The target is a bacterial protein encoded by an integron gene cassette. Its binding site consists largely of loops beside a group of strands, and the binder is a nanobody.

Target sequence: MNMQLLQDIVEREFPDIISSTVLGEVNELRIFLNDGSFMDVWLSLKLNGRYSYHWERRALDNTVYRHDNAPHLKWQSVSTFPKHYHDGSEGNVTASYISDDPEMAVREFLLFVRETVTLRNE

Starting nanobody: EVQLVESGGGVVQPGGSLRLSCAASGFTIRNYVLYWYRQAAGIERELIASIDDEGEAGYVDSVKGRFTISRDNSENTMYLQMNSLRAEDTGLYYCASEPIFGLASPDDQFYWGQGTLVTVSS

Structure prediction before any mutation:
Amino acid sequence: MNMQLLQDIVEREFPDIISSTVLGEVNELRIFLNDGSFMDVWLSLKLNGRYSYHWERRALDNTVYRHDNAPHLKWQSVSTFPKHYHDGSEGNVTASYISDDPEMAVREFLLFVRETVTLRNE
Amino acid sequence: EVQLVESGGGVVQPGGSLRLSCAASGFTIRNYVLYWYRQAAGIERELIASIDDEGEAGYVDSVKGRFTISRDNSENTMYLQMNSLRAEDTGLYYCASEPIFGLASPDDQFYWGQGTLVTVSS
């Protein structure tokens, strides 16, 4: 996956919530958000189909939200395993229904971010 | 140079025990999820055990109760204690490490070891 393409997509489609973006050297895109939080998008170069979409808010309200498919076996009872969702904290894990297509997944998660920030007036 | 080096493999009788080690160099394992995989002849490499940064372990059913994964961050090493070994446990055992996003450096990567051979002979 071309991370430049993801960068172009998010900057074009979510300018209302994004302050800046940075491409990392390890196939990573950091999206800085207007509220001071950030999202990290990582697509593995070594493990085909492995990803993480992480929304970092610990500095703001001590929460994190992440969709990833790392097969940590303690989550094997999650119905979508290896896909799983950290909903508000690392330990609160539920099913993940995010798209496996990175272009779709990034849009889906940023829509969630936009809705969440709007409800909190951030 | 980043390396994961497995050791402790060998030939053992059914019902016997072995302890595998996975020593990391060139990075610290502290902010990584660690994995053991095994590969028997004619079978795809399978994940069998995982352990997170807080020491929480998970296992597939075929090894649960017989194998114990552990980590020692101060020695930068992970272990797999294998008890009650069976002929079907024969295979090449690999360790692997994966960065925990939010905790690991943006430049961190997934790493594989080269494998250590375990033979359970009747």
């Amino acid at each position: 996956m071309n991370m430049q393409l993801l960068q172009d997509i998010v900057e074009r489609e979510f300018p209302d919530i994004i302050s800046s973006t940075v491409l990392g050297e390890v196939n990573e895109l950091r999206i800085f958000l207007n509220d001071g939080s950030f999202m990290d998008v990582w697509l593995s170069l070594k493990l085909n189909g492995r990803y993480s979409y992480h929304w970092e808010r610990r500095a703001l309200d001590n929460t994190v939200y992440r969709h990833d498919n790392a097969p940590h076996l303690k989550w094997q009872s999650v119905s979508t395993f290896p896909k799983h969702y950290h909903d508000g904290s690392e330990g609160n894990v539920t099913a993940s229904y995010i798209s496996d297509d990175p272009e779709m997944a990034v849009r889906e998660f940023l829509l969630f971010v936009r809705e969440t920030v709007t409800l909190r007036n951030e | 140079e980043v390396q994961l080096v497995e050791s402790g493999g060998g030939v053992v009788q059914p019902g016997g025990s072995l302890r595998l080690s996975c020593a990391a160099s060139g990075f610290t394992i502290r902010n990584y999820v660690l994995y053991w995989y095994r590969q028997a002849a004619g079978i795809e490499r399978e994940l069998i055990a995982s352990i997170d940064d807080e020491g929480e372990a998970g296992y597939v059913d075929s090894v649960k109760g017989r194998f114990t994964i552990s980590r020692d961050n101060s020695e930068n090493t992970m272990y797999l204690q294998m008890n009650s070994l069976r002929a079907e446990d024969t295979g090449l055992y690999y360790c692997a490490s994966e960065p925990i996003f939010g905790l690991a450096s943006p430049d961190d990567q997934f790493y594989w070891g080269q494998g250590t051979l375990v033979t359970v002979s009747s």

Numbering is sequential along each chain and follows no antibody scheme. At the start, the nanobody's CDR1 and CDR2 meet the target loop from P71 to Q76, while CDR3 lies against target V26, W42, K46, L47, R50 and S52. All complexes here are modelled, and all outcomes are predicted from them rather than measured. Each mutant is compared with the parent sequence, the best design up to that point.

## Mutant 1

What happens when Q109D puts a shorter, acidic side chain in CDR3?

Prediction: Q109D improves predicted binding and is carried forward. The glutamine rests against target V26. The aspartate instead contacts target W42, S44 and K46, with hydrogen bonds to S44 and the backbone of L45 and K46. A compact carboxylate accepts hydrogen bonds well, which probably suits this loop.

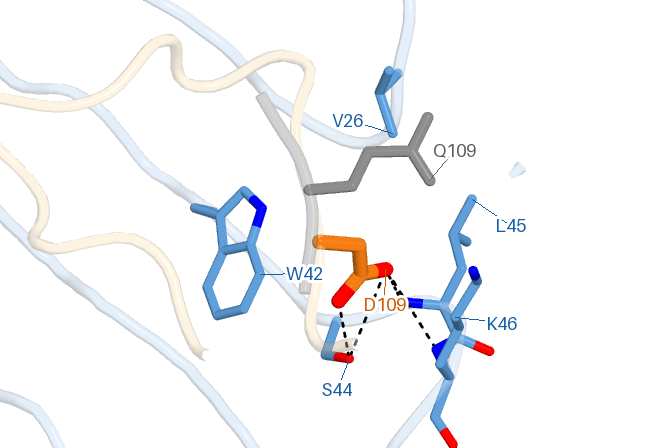
Q109D, with the old side chain in gray, the new one in orange, and target V26, W42, S44, L45 and K46 in blue. Dashes in these pictures mark polar contacts in a single prediction; the text counts only contacts that most of the models share.

## Mutant 2

How does V33Y, which gives CDR1 another aromatic ring, affect the complex?

Prediction: V33Y ranks far better and joins the parent sequence. Valine touches only target H72, whereas tyrosine also reaches A70. Binder S50 and E56 gain contacts with H72, although binder D52 loses its salt bridge to target K74. The ring may fill spare room and help seat H72 against CDR2.

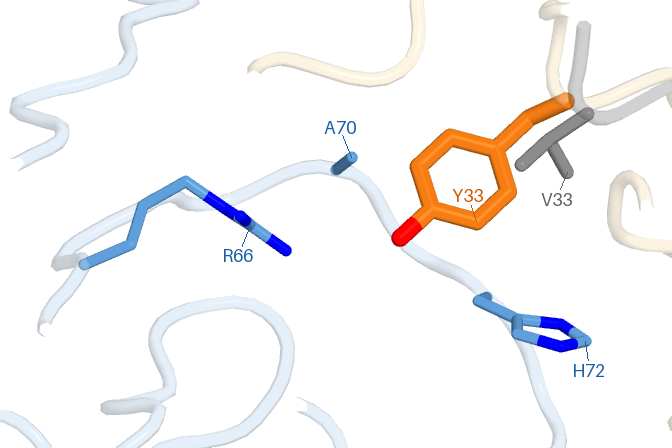
V33Y beside target R66, A70 and H72.

## Mutant 3

E56K reverses a charge in CDR2. What follows?

Prediction: E56K is expected to hurt greatly, so E56 stays. The glutamate forms a salt bridge with target K74, and lysine turns that pairing into a likely repulsion. The backbone hydrogen bond from this position to target H72 also disappears.

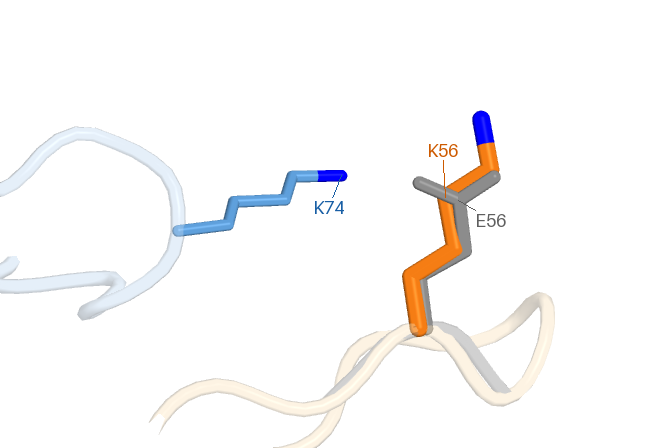
E56K beside target K74.

## Mutant 4

How does Y33P, with proline in CDR1, compare with the parent sequence?

Prediction: Y33P ranks far worse and is dropped. The mutant cannot be placed reliably on the target, so its contacts are unknown. Proline removes the aromatic ring that lies against target A70 and H72, and may also distort the backbone.

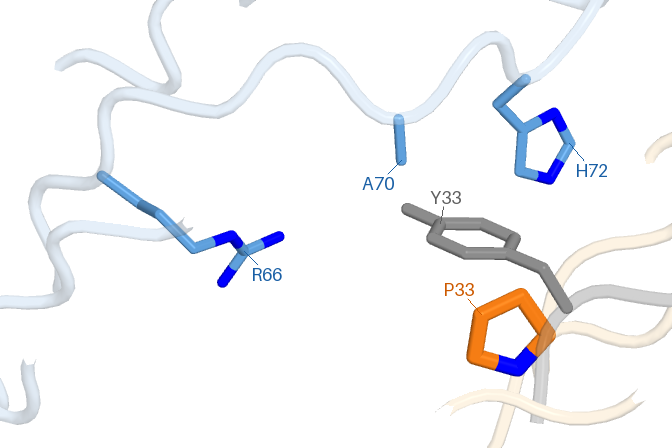
Y33P with target R66, A70 and H72.

## Mutant 5

What does Y35N, a small polar replacement in CDR1, do?

Prediction: Y35N sharply reduces predicted binding and is not kept. Tyrosine sits against target P71, a commonly favorable pairing of rings. Asparagine, probably too short, makes no lasting contact, and binder S50 loses its hold on target H72.

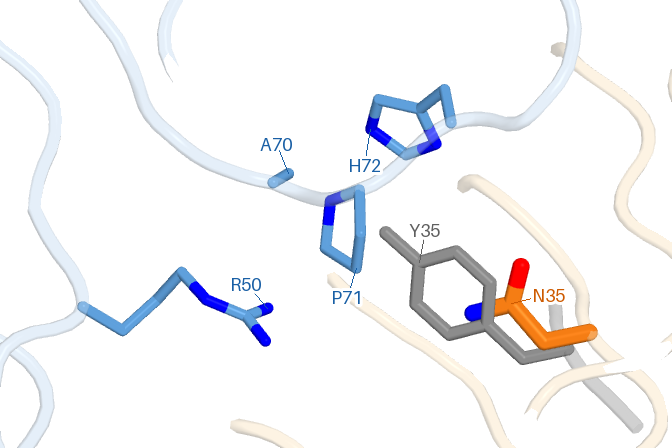
Y35N near target R50, A70, P71 and H72.

## Mutant 6

F110D exchanges a CDR3 ring for a carboxylate. How does it fare?

Prediction: The F110D mutant is expected to be a much weaker binder, so F110 remains. Phenylalanine lies against target L47. Aspartate still touches L47 and hydrogen bonds to target S44 and K46, but binder D109 loses its bonds to S44 and L45. The adjacent acids may compete for one loop, leaving L47 with a less hydrophobic partner.

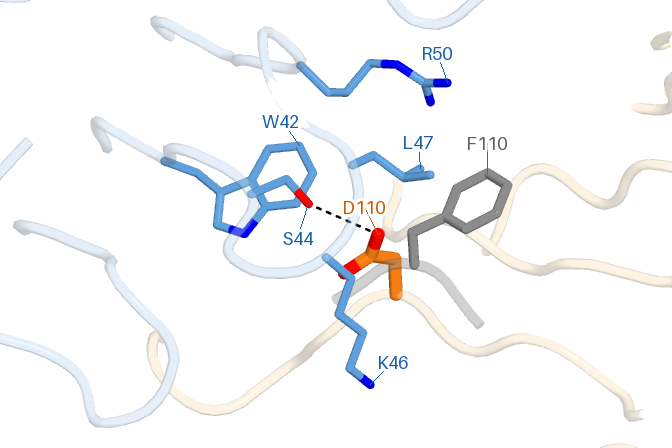
F110D among target W42, S44, K46, L47 and R50.

## Mutant 7

What is the effect of F101E, where CDR3 faces the target's strands?

Prediction: F101E is predicted to destabilize the complex greatly and is set aside. Phenylalanine contacts target W42 and S52, and its backbone bonds to R66. Glutamate only touches R66, with no salt bridge to offset what is probably a costly loss of aromatic packing.

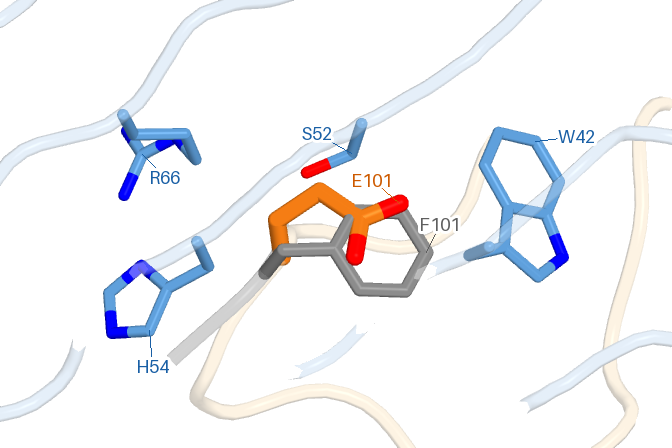
F101E with target W42, S52, H54 and R66.

## Mutant 8

How does G58R, which adds a long, charged side chain to CDR2, rank?

Prediction: G58R ranks far worse, and glycine stays. G58 only grazes target H72, L73 and K74, and the mutant yields no dependable model of the complex. Arginine may crowd this loop or repel K74.

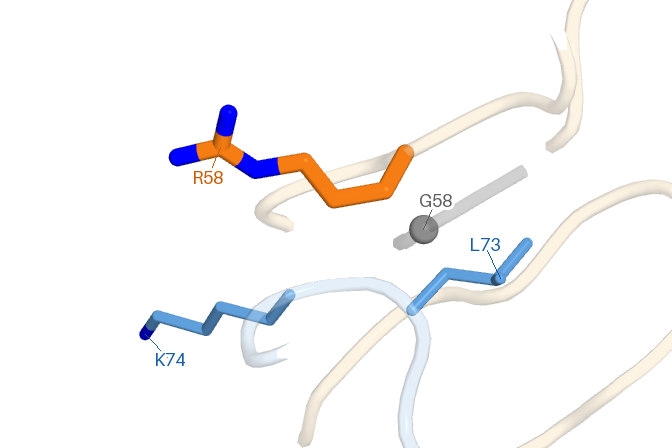
G58R beside target L73 and K74.

## Mutant 9

What changes when D109T trades the CDR3 carboxylate for a hydroxyl?

Prediction: D109T greatly reduces predicted binding, so D109 is retained. In the parent sequence, aspartate hydrogen bonds to target N27, S44 and the backbone of L45 and K46. Threonine merely brushes K46. Since glutamine also trails aspartate, polarity alone seems insufficient here.

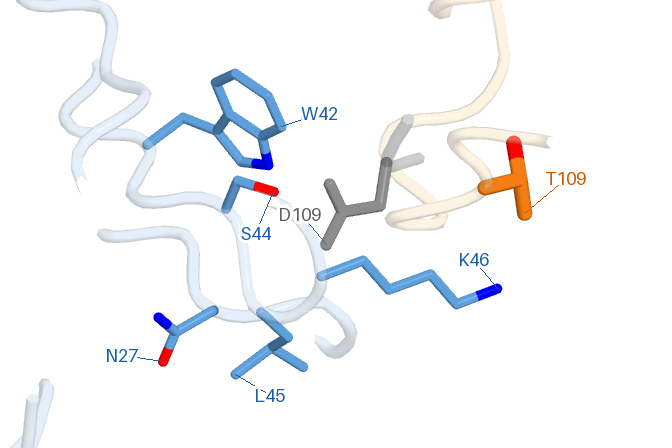
D109T among target N27, W42, S44, L45 and K46.

## Mutant 10

Y35L puts an aliphatic side chain in CDR1. What is the result?

Prediction: Y35L is expected to hurt badly and is discarded. Like asparagine, leucine loses the contact with target P71, and binder D52 and E56 lose hydrogen bonds to target H72. The position appears to need tyrosine's reach or flat ring, beyond simple hydrophobicity.

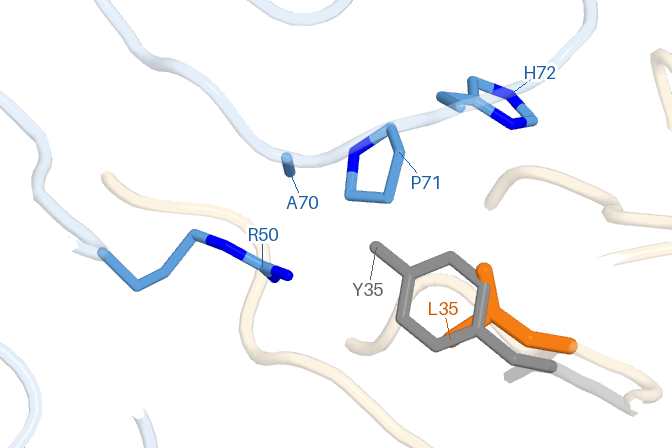
Y35L near target R50, A70, P71 and H72.

## Mutant 11

How does the CDR2 substitution Y59P affect the design?

Prediction: Y59P ranks far worse, leaving the parent sequence unchanged. Y59 bonds to target Q76 through its backbone. Proline lacks an amide hydrogen and restricts backbone shape, so it could disrupt that link, but the mutant's placement is too uncertain to tell.

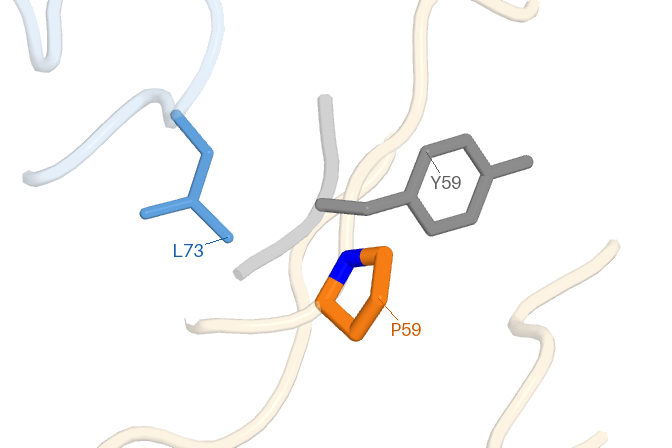
Y59P beside target L73.

## Mutant 12

What happens when Y33W enlarges the CDR1 ring?

Prediction: Y33W gives a much weaker predicted binder, so tyrosine stays. Tryptophan keeps contact with target H72 but exchanges A70 for K74. Binder Y35 gains a hydrogen bond to H72, while S50 and D52 lose theirs. With valine and proline also behind, tyrosine's particular shape seems to matter more than bulk.

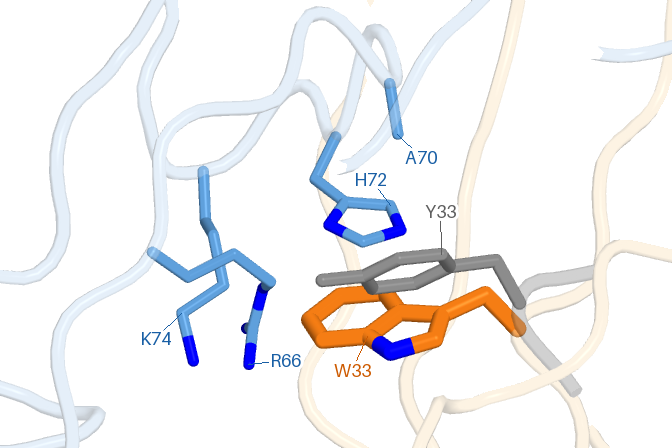
Y33W with target R66, A70, H72 and K74.

## Mutant 13

I51L swaps a CDR2 side chain for its isomer. How does it compare?

Prediction: I51L ranks far worse and is not adopted. Isoleucine scarcely reaches target H72 and leucine has no consistent contact, so their own contacts do not explain the gap. The effect may be indirect, since binder S50 and D52 both lose hydrogen bonds to H72.

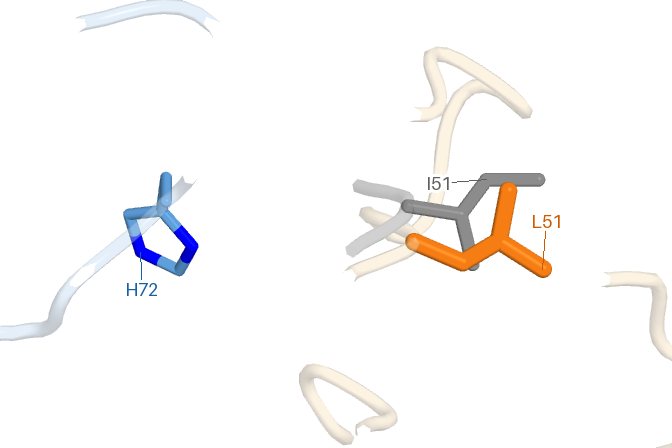
I51L near target H72.

## Mutant 14

What comes of D52E, which lengthens a CDR2 acid by one carbon?

Prediction: D52E is predicted to be strongly destabilizing, so D52 remains. Both acids hydrogen bond to target H72, but glutamate shifts its packing from H72 to K74 and forms a salt bridge there. Binder S50 loses H72, and Y33 loses target A70. The fit around H72 apparently outweighs an added charge pair.

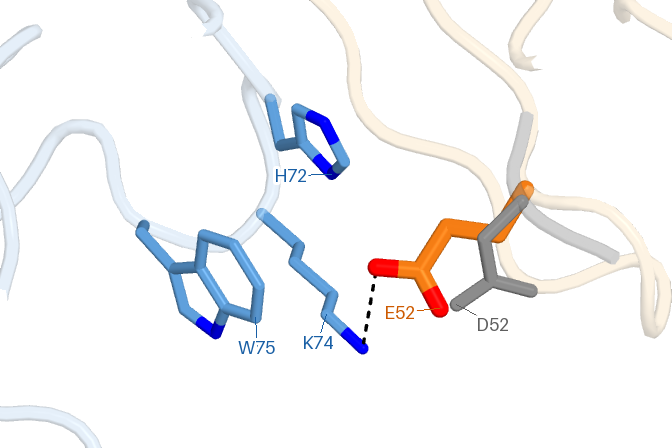
D52E beside target H72, K74 and W75.

## Mutant 15

How does S50V, a nonpolar substitution in CDR2, fare?

Prediction: S50V markedly reduces predicted binding, and serine is kept. S50 hydrogen bonds to target H72 and the backbone of L73. No trustworthy bound arrangement emerges for valine, which lacks the hydroxyl and may be too bulky here.

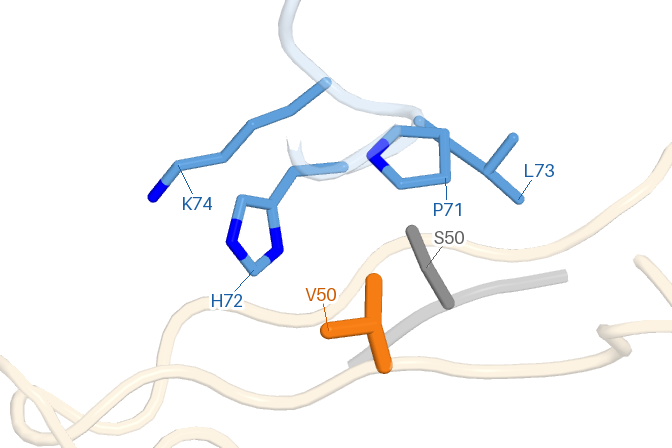
S50V with target P71, H72, L73 and K74.

## Mutant 16

What does L103F, from aliphatic to aromatic in CDR3, do?

Prediction: L103F is expected to help and is carried forward. Leucine has no persistent target contact, whereas phenylalanine lies against target G24, E28, L29, R30 and D40, with a backbone hydrogen bond to E28. Binder F101 also gains contact with target H54. The broad ring probably extends the interface across the strands.

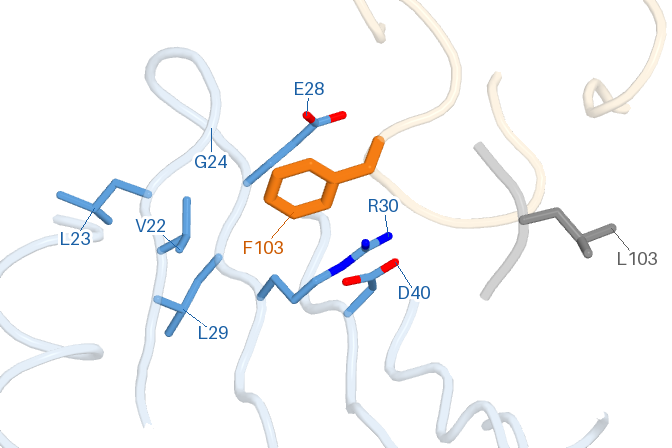
L103F, with the old binder laid onto the new pose, near target G24, E28, L29, R30 and D40.

## What the target favors

The best design combines V33Y, L103F and Q109D, and ranks far better than the start.

Final nanobody: EVQLVESGGGVVQPGGSLRLSCAASGFTIRNYYLYWYRQAAGIERELIASIDDEGEAGYVDSVKGRFTISRDNSENTMYLQMNSLRAEDTGLYYCASEPIFGFASPDDDFYWGQGTLVTVSS

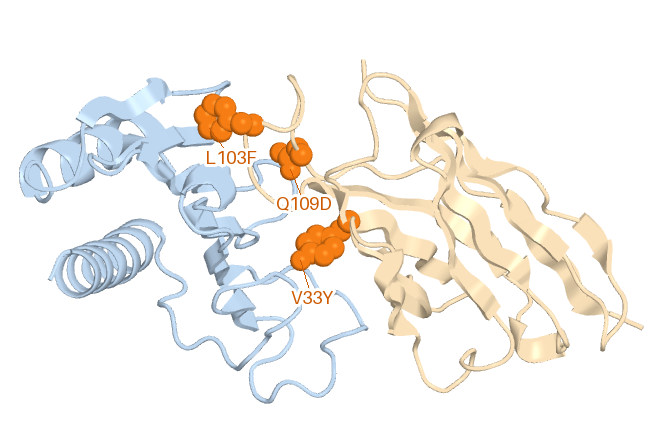
The final complex, with the target in pale blue, the binder in pale orange, and the side chains changed by V33Y, L103F and Q109D as orange spheres.

At the target loop around H72, the predictions favor tyrosines at binder positions 33 and 35. Y35 covers target P71, while Y33 meets A70 and H72 and, in the final model, hydrogen bonds to D68. They also favor short hydrogen-bonding side chains at binder S50 and D52, an acid at 56 facing target K74, and retention of I51, G58 and Y59.

In CDR3, the predictions favor aspartate at 109 for the target loop from S44 to K46, phenylalanines at 101 and 103 against the strands, and phenylalanine at 110 against target L47.

They disfavor acids at binder positions 101 and 110, positive charge at 56 and 58, and proline at 33 and 59. Even conservative substitutions near target H72, such as Y33W, I51L and D52E, carry a large predicted cost.